The target is a poly(A)-specific ribonuclease from the grass family, Poaceae: MFLPNWYCGGFVAGVHAMVAAPAAPGLAVTSVTAENFEAELDAIAALLQRYPIVVIDTEYPGTVHRPTAGRRECDVTPGERYALVKANVDELPAVQLGITLCDADGNIPVVAAGADGRACQRAWEFTFSDFDPVRGRHAPESVAFLTSQGVDFPAARLRGVSSSAFAARLAAVLAQARLRGGLTWAAFGGAYDFAYMIKMLSGGQPLPGTWQEFMARARDLLGGGMFDAKYMAEHSGRADLIGGGLRRVAVRLGAPLLFPEPPCLAGPKSHTACHVYAAMRRHFRDLYRGHDYGAVFDGLIDGFN

The starting design is a 70-residue minibinder: MVKERLKEITEDMTDEEVKDIFERQSSFLSSQEQDRVDGFLSFPSLDEFLDSFGPELEFFLRLLEEQLNS

Co-folded model of the target and the binder:
Amino acid sequence: MFLPNWYCGGFVAGVHAMVAAPAAPGLAVTSVTAENFEAELDAIAALLQRYPIVVIDTEYPGTVHRPTAGRRECDVTPGERYALVKANVDELPAVQLGITLCDADGNIPVVAAGADGRACQRAWEFTFSDFDPVRGRHAPESVAFLTSQGVDFPAARLRGVSSSAFAARLAAVLAQARLRGGLTWAAFGGAYDFAYMIKMLSGGQPLPGTWQEFMARARDLLGGGMFDAKYMAEHSGRADLIGGGLRRVAVRLGAPLLFPEPPCLAGPKSHTACHVYAAMRRHFRDLYRGHDYGAVFDGLIDGFN
Amino acid sequence: MVKERLKEITEDMTDEEVKDIFERQSSFLSSQEQDRVDGFLSFPSLDEFLDSFGPELEFFLRLLEEQLNS
């Protein structure tokens, strides 16, 4: 089994917590399906006034449009990269969306949870019903990976929330948030995450034809800033943060990886991305004498800038 | 066979050399693909990885062939 070895062994977040502070809070991931998505979006809406930073992660059944064989990665332009993102997102639905909320200081909402009533930071993991595992186009290796991570594709199809119903309810939440000063959005390596968000909020319509049109549409629909913690990490002046995926960057920043139980899917990954984002915002504030220099990264997405 | 092809391609390489190829690819990968590479990079040896990953091996073969055939 590939996946238990990735997330169960060798990680040193506990050493960080033991040295620096009392035991870190746990993580409570709420599984959201058709049965509870309205109630959970209402809970999120109630928290957005205090915690207006929304950190997302998506899971999807892979990609089926790739650069031509033999093409070097350095030769793929930002325009070509967007065309690939658009082609894949237009054709393949999201399977999961993870949401974690925080404030400007990186504080995440907590609840009393677990068997001992311990304080746990909250994350939400939405499961969509849109992907048909029998007939839907997909990358077989990506479906196998997600299955090994604990995605039950038949159950998602039967009990997941349609992205259409989710997006309709989310749009109402965003309209209210806009009246209260708007939101800040973040992801780690977020091209696909934002692309799926925009596709869903656009009623499933094809994404705009160019990156520039996409970003304009995204700012209009999301009503706030858009940040990519991977881009920030790679431009932080720390060479050890370049080229790494979410888990490796989180380890190098000393961010807690709170995976008391597998699987590590969209919910837990949004939580890890939130800690990385918060660490990057603190880094840039400290570097520039408390000025919010991190704000210059608004709209700068990994692979496009 | 994908596993046999991977062993053939990597037979003259150290584990470090193989991992370095995958690290160079990671900046062009989607977030999900980066997680898969990160999982691979956490294995103690290539042999352990090869024994545990049926469907994933095709992904890693593609990445290796792209680097070695360029």
């Amino acid at each position: 089994m590939f996946l238990p070895n990735w997330y169960c062994g060798g990680f040193v977040a506990g050493v960080h917590a033991m040295v620096a502070a009392p035991a870190a809070p746990g993580l409570a991931v709420t599984s959201v399906t058709a049965e509870n998505f309205e109630a959970e979006l209402d809970a999120i809406a109630a928290l957005l006034q205090r915690y207006p930073i929304v950190v997302i992660d998506t899971e999807y059944p892979g990609t089926v449009h790739r650069p031509t064989a033999g093409r070097r990665e350095c030769d793929v332009t930002p325009g070509e990269r967007y065309a690939l993102v658009k082609a894949n997102v237009d054709e393949l639905p999201a399977v999961q969306l993870g949401i974690t909320l925080c404030d400007a200081d990186g504080n995440i909402p907590v609840v009393a949870a677990g068997a001992d009533g311990r304080a746990c930071q909250r994350a939400w993991e939405f499961t969509f019903s849109d992907f048909d595992p029998v007939r839907g186009r997909h990358a077989p290796e990506s479906v196998a990976f997600l299955t090994s991570q604990g995605v039950d594709f038949p159950a998602a199809r039967l009990r997941g929330v349609s992205s259409s119903a989710f997006a309709a309810r989310l749009a109402a939440v965003l309209a209210q948030a806009r009246l209260r000063g708007g939101l800040t959005w973040a992801a780690f390596g977020g091209a696909y995450d934002f692309a799926y968000m925009i596709k869903m909020l656009s009623g499933g319509q094809p994404l705009p034809g160019t990156w520039q049109e996409f970003m304009a549409r995204a700012r209009d629909l999301l009503g706030g800033g858009m940040f990519d913690a991977k881009y920030m990490a790679e431009h932080s002046g720390r060479a050890d943060l370049i080229g790494g995926g979410l888990r490796r960057v989180a380890v190098r920043l000393g961010a807690p990886l709170l995976f008391p139980e597998p699987p590590c899917l969209a919910g837990p990954k949004s939580h890890t991305a939130c800690h990385v984002y918060a660490a990057m915002r603190r880094h840039f504030r400290d570097l520039y004498r408390g000025h919010d220099y991190g704000a210059v990264f608004d709209g700068l997405i990994d692979g496009f800038n | 066979m994908v596993k046999e092809r991977l062993k053939e391609i990597t037979e003259d390489m150290t584990d470090e050399e193989v991992k370095d190829i995958f690290e160079r690819q990671s900046s062009f990968l989607s977030s999900q693909e980066q997680d898969r590479v990160d999982g691979f990079l956490s294995f103690p040896s290539l042999d352990e990885f090869l024994d545990s990953f049926g469907p994933e091996l095709e992904f890693f073969l593609r990445l290796l062939e792209e680097q070695l055939n360029s």

The site on the target includes a helix bearing Glu141, Ser142, Phe145 and Gln149, a stretch around Glu59 and Tyr60, and a segment from Gly243 to Arg248, along with Glu73, Arg81 and Lys269. Nothing here is measured: every structure is predicted, and every effect is judged from the computed interface.

The starting binder has no reliable placement, so its contacts are unknown. What happens when p.Gln32Phe and p.Glu56Val make two of its helical positions hydrophobic?

The variant ranks lower and is dropped. It has no reliable placement either, so no contacts explain the result.

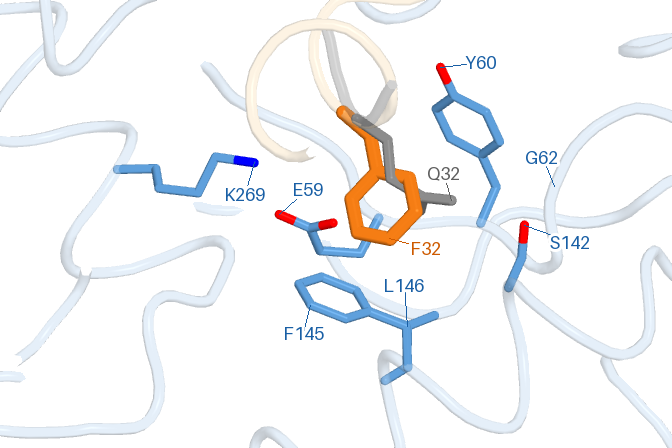
Binder edit p.Gln32Phe, with the old side chain gray, the new one orange, and target residues including Glu59, Ser142 and Phe145 blue. These views use one predicted model apiece and draw its polar contacts as dashes; some don't hold up in repeat predictions, and the text doesn't count them.

How does the still unplaced starting design respond to p.Phe28Tyr in a loop, with p.Gln32Tyr and p.Glu56Leu in helices?

This step is expected to hurt, and the start remains the best design so far. The pose is still uncertain, leaving the cause open.

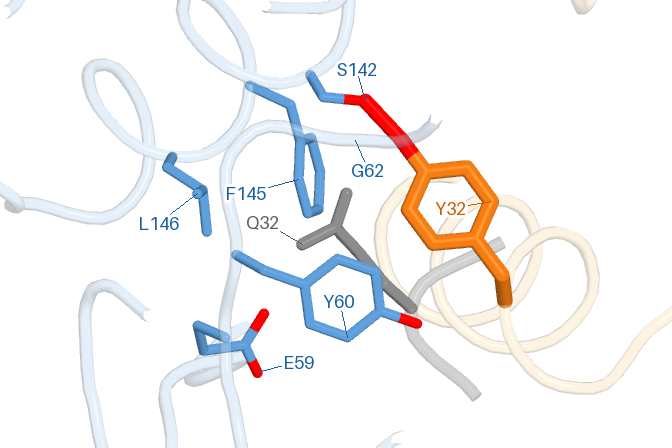
Binder edit p.Gln32Tyr with target Glu59, Tyr60, Ser142 and Phe145.

What about p.Arg36Ile and p.Glu66Asp, again at helical positions with no known contacts?

Computed binding goes up, and both edits are carried forward. The binder now has a definite pose, with its Ile36 against target Phe145, while its Asp66 makes no lasting contact. A hydrophobic side chain plausibly suits that aromatic ring better than a charged arginine, though neither edit is tested alone.

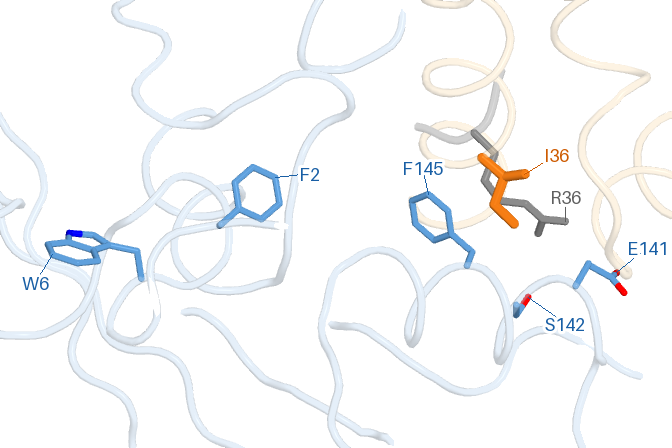
Binder edit p.Arg36Ile with target Glu141, Ser142 and Phe145.

Binder Asp35 forms a salt bridge with target Lys269 and rests on target Phe145, close to the like charge of target Glu59. Binder Leu41 lies against target Arg248. What follows from p.Asp35Asn and p.Leu41Asp?

They are predicted to be very harmful and are discarded. The pose becomes uncertain. Losing the salt bridge may cost more than easing the repulsion saves, or the loss of leucine's packing may be responsible.

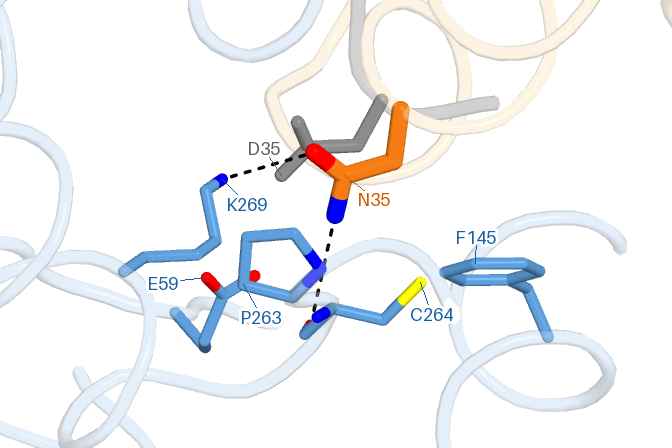
Binder edit p.Asp35Asn with target Glu59, Phe145 and Lys269.

Binder Ser27 and Ser42 hydrogen-bond to target Glu73 and Glu261 respectively, and binder Glu56 grazes target Phe145. How do p.Ser27Ala, p.Ser42Gln and p.Glu56Gln fare?

Computed binding is about unchanged, and the edits are not kept. The binder shifts, losing both serine bonds and the packing of its Leu41. Its Gln56 now bonds to the backbone of target Glu141, and its Phe28 and Ile36 gain packing on target Cys74 and Glu141 respectively. Gains and losses seem to cancel.

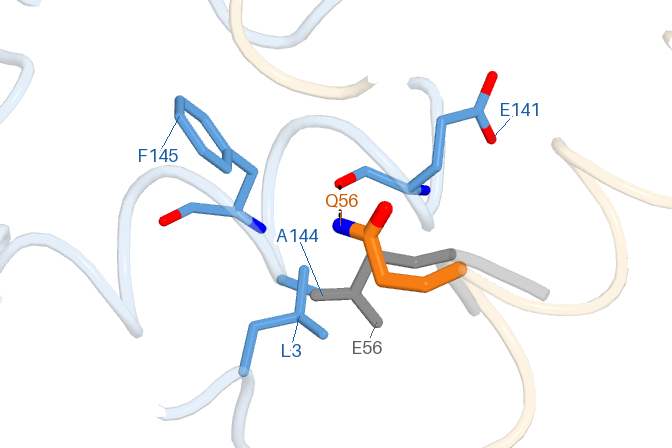
Binder edit p.Glu56Gln with target Glu141, Ala144 and Phe145.

Binder Gln32 hydrogen-bonds to the target's Glu59, Ser142 and Tyr60 backbone. Binder Ile36 meets target Phe145, and binder Arg62 pairs with target Glu141 near target Arg66. What is the effect of p.Gln32Glu, p.Ile36Val and p.Arg62Asn?

The design ranks far lower and is set aside, with no dependable pose. Glutamate lacks glutamine's hydrogen-bond donor and would face an acid, valine offers less surface, and asparagine cannot form a salt bridge. Any of these could contribute.

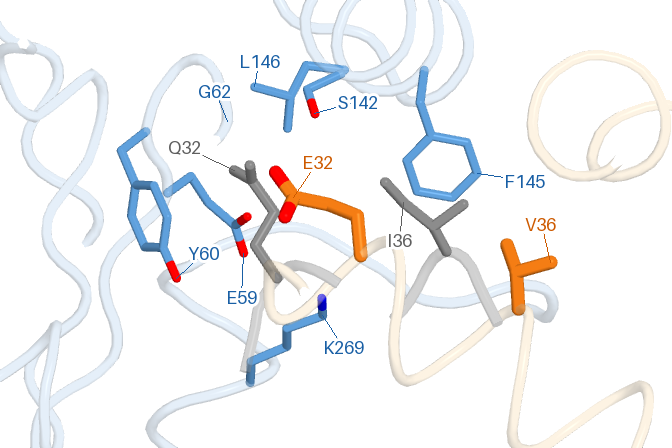
Binder edits p.Gln32Glu and p.Ile36Val with target Glu59, Ser142 and Phe145.

Binder Gln34, Ile36 and Leu41 sit against target Gly245, Phe145 and Arg248 respectively. Where do p.Gln34Thr, p.Ile36Phe and p.Leu41Trp leave the design?

Predicted binding falls sharply, so none is kept. No clear placement emerges. The aromatic rings may be too bulky here, and threonine may weaken the helix.

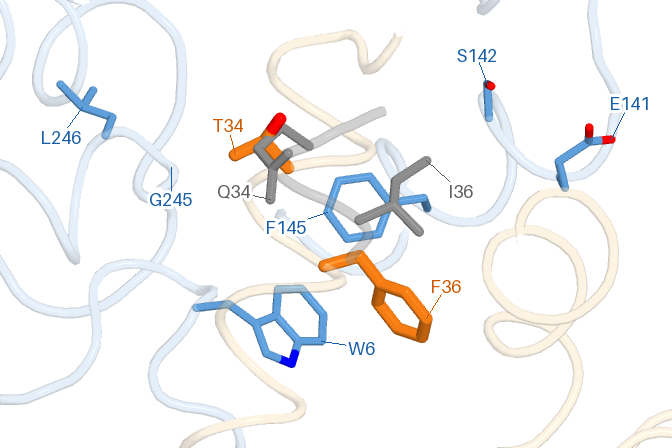
Binder edits p.Ile36Phe and p.Gln34Thr with target Phe145, Gly245 and Leu246.

Binder Ser26 has no regular partner, while binder Leu41 and Pro55 lean on target Arg248 and Ala144 respectively. What do p.Ser26Pro, p.Leu41Ile and p.Pro55Asp do?

They are predicted to impair binding and are dropped. In a shifted pose, binder Pro26 and Ile41 hold no steady contact, and binder Asp55 only brushes target Pro140, Glu141 and Ala144. The lost packing probably outweighs a new contact between binder Glu56 and target Glu141.

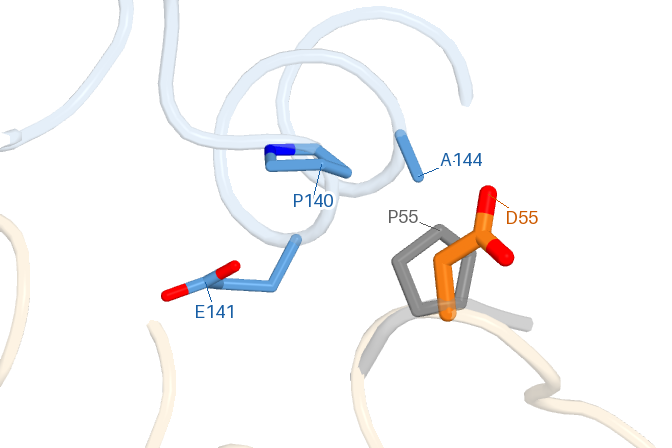
Binder edit p.Pro55Asp with target Pro140, Glu141 and Ala144.

What if p.Gln32Thr and p.Asp35Met replace the binder's hydrogen-bond partner for target Glu59 and Ser142 and its salt-bridge partner for target Lys269?

This step ranks far below the best design so far, and the binder can no longer be placed with confidence. Threonine is probably too short to make glutamine's bonds, and methionine has no charge to offer the lysine.

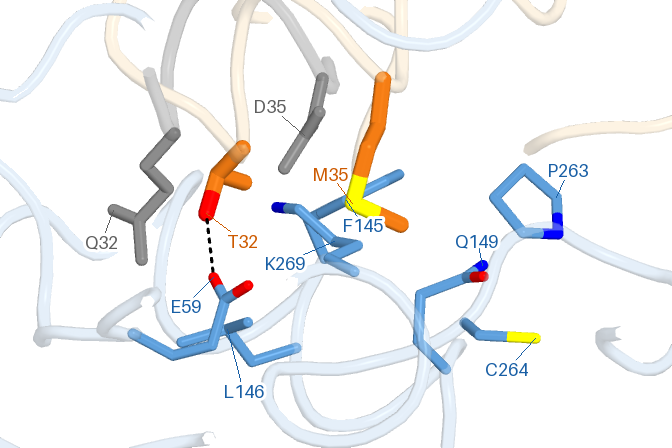
Binder edits p.Gln32Thr and p.Asp35Met with target Glu59, Phe145 and Lys269.

The binder's loop residue Phe28 lies across target Glu73 and Arg81, its Gln32 bonds to target Glu59, and its Ile36 touches target Phe145. How does p.Phe28Asp work out alongside p.Gln32Glu and p.Ile36Val?

The combination is expected to hurt badly and is rejected, with its pose unresolved. The edits at 32 and 36 also appear in an earlier large loss, so the cost of removing the ring cannot be separated out.

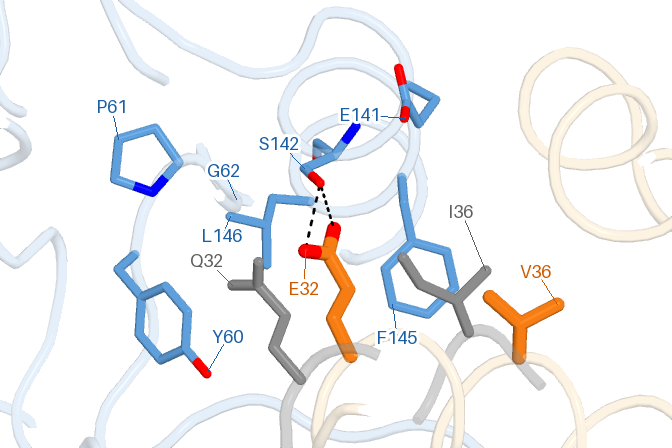
Binder edits p.Gln32Glu and p.Ile36Val with target Tyr60, Ser142 and Phe145.

Binder Glu23, in the loop, skims target Gly243, and binder Leu41 rests against target Arg248. What comes of p.Glu23Asp and p.Leu41Arg?

Computed binding goes down, and neither edit stays. Binder Asp23 gains a salt bridge with target Arg248, but binder Arg41 puts a positive charge beside that same arginine, and binder Gln32 loses its bond to target Glu59. These costs likely exceed the gain.

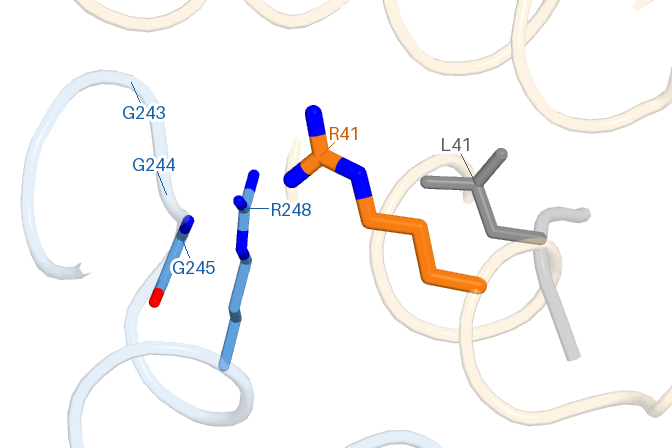
Binder edit p.Leu41Arg with target Gly243, Gly245 and Arg248.

Binder Phe28 contacts target Glu73 and Arg81, and binder Phe59 contacts target Glu141. How do p.Phe28Ile and p.Phe59Pro compare with the best design so far?

They rank much lower and are left behind. Without a trustworthy pose, the reasons are guesses: proline may disrupt its helix, and isoleucine may not replace a flat ring in the loop.

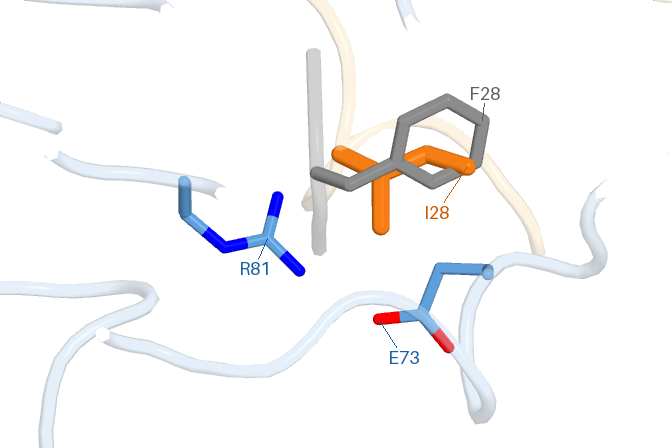
Binder edit p.Phe28Ile, laid onto the earlier design's pose, with target Glu73 and Arg81.

Binder Gly39 has no stable contact, while binder Pro55 and Phe59 lie against target Ala144 and Glu141 respectively. All are helical. What results from p.Gly39Leu, p.Pro55Glu and p.Phe59Val?

This step is predicted to improve binding greatly, and all three edits are carried forward. Binder Val59 nestles against target Glu141 and Phe145. Binder Leu39 just reaches target Cys264, and binder Glu55 lightly touches target Ala144, Thr147 and Ser148. Elsewhere, binder Glu56 gains packing on target Ser148 and a hydrogen bond to target Gln149, and binder Arg24 settles on target Gly243. The smaller valine may let the helices fit more closely, and replacing glycine and proline may steady them, but no single edit can be credited.

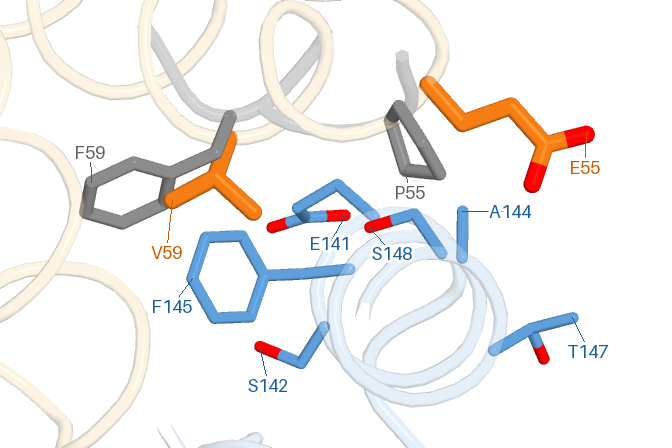
Binder edits p.Phe59Val and p.Pro55Glu, with the old binder laid onto the new pose, beside target Glu141, Ala144, Phe145 and Ser148.

Binder Ser30 sits in the loop against target Gly62, while binder Leu46 and Gln67 have no consistent target contact. What do p.Ser30Pro, p.Leu46Val and p.Gln67Tyr bring?

They are predicted to be harmful and are not adopted. The pose moves, putting binder Pro30 against target Tyr192. Binder Ser27 and Phe28 gain contacts, but binder Arg24 loses its salt bridge to target Glu234, and both it and binder Gln25 lose their hold on target Gly243. A rigid proline may pull the loop out of position.

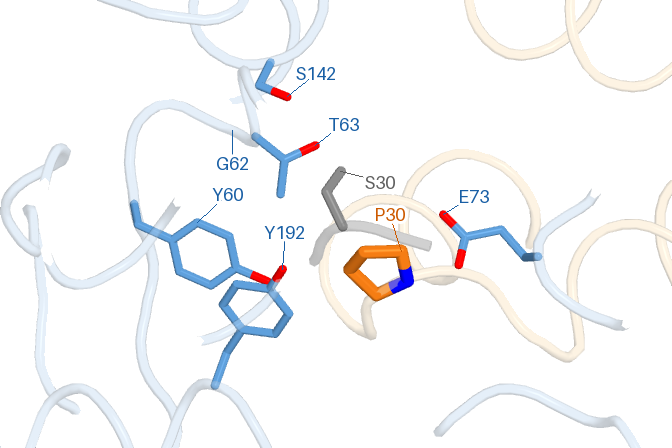
Binder edit p.Ser30Pro with target Tyr60, Gly62 and Tyr192.

Binder Gln25 shares a backbone-to-backbone hydrogen bond with target Gly243, while the binder's helical Thr10 and Gly54 have no steady target partner. How do p.Thr10Ile, p.Gln25Glu and p.Gly54Ile turn out?

Modelled binding drops steeply, the pose becomes unreliable, and the edits are discarded. The contacts do not explain this, since glutamate could make the same backbone bond.

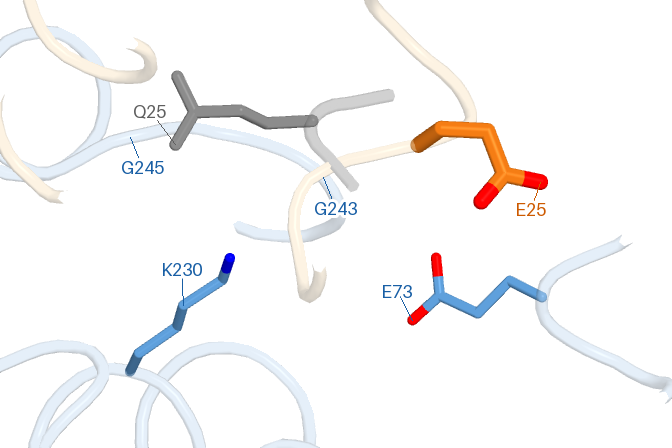
Binder edit p.Gln25Glu with target Glu73, Lys230 and Gly243.

The best design overall carries p.Arg36Ile, p.Gly39Leu, p.Pro55Glu, p.Phe59Val and p.Glu66Asp, has a confidently predicted interface, and ranks far above the start: MVKERLKEITEDMTDEEVKDIFERQSSFLSSQEQDIVDLFLSFPSLDEFLDSFGEELEVFLRLLEDQLNS

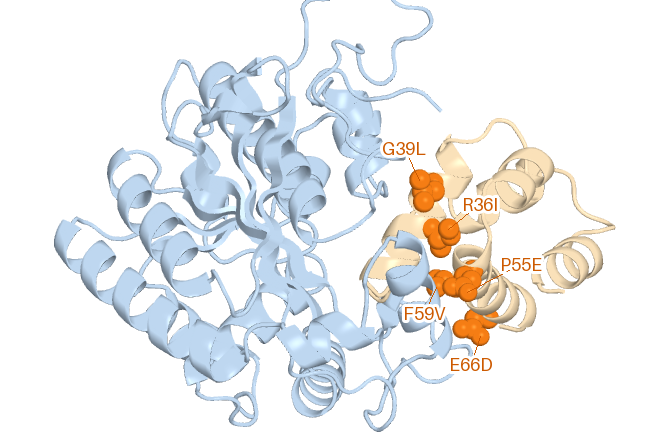
The whole final complex, with the target pale blue, the binder pale orange, and side chains that differ from the start as orange spheres.

The predictions favor compact hydrophobic side chains against target Phe145, supplied by binder Ile36 and Val59, next to a polar network. There, binder position 32 suits an amide that reaches the target's Glu59, Ser142 and Tyr60 backbone, position 31 a hydroxyl for target Glu59 and Lys269, and position 35 an acid for that lysine.

Around this center, they favor a binder loop that sets aromatic Phe28 against target Glu73 and Arg81, bonds its backbone to target Gly243, and pairs its Glu23 and Arg24 with target Arg248 and Glu234. Binder Asp38 bonds to the target backbone from Gly245 to Arg247, and binder Leu41 lies along target Arg248. Binder Glu56 reaches target Ser148 and Gln149, and binder Arg62 pairs with target Glu141.

The predictions disfavor replacing binder Phe28, Gln32 or Leu41, removing the charge at binder position 35, and putting proline into the contact loop or at binder position 59. Because every step combines edits, these preferences are inferences from groups of changes.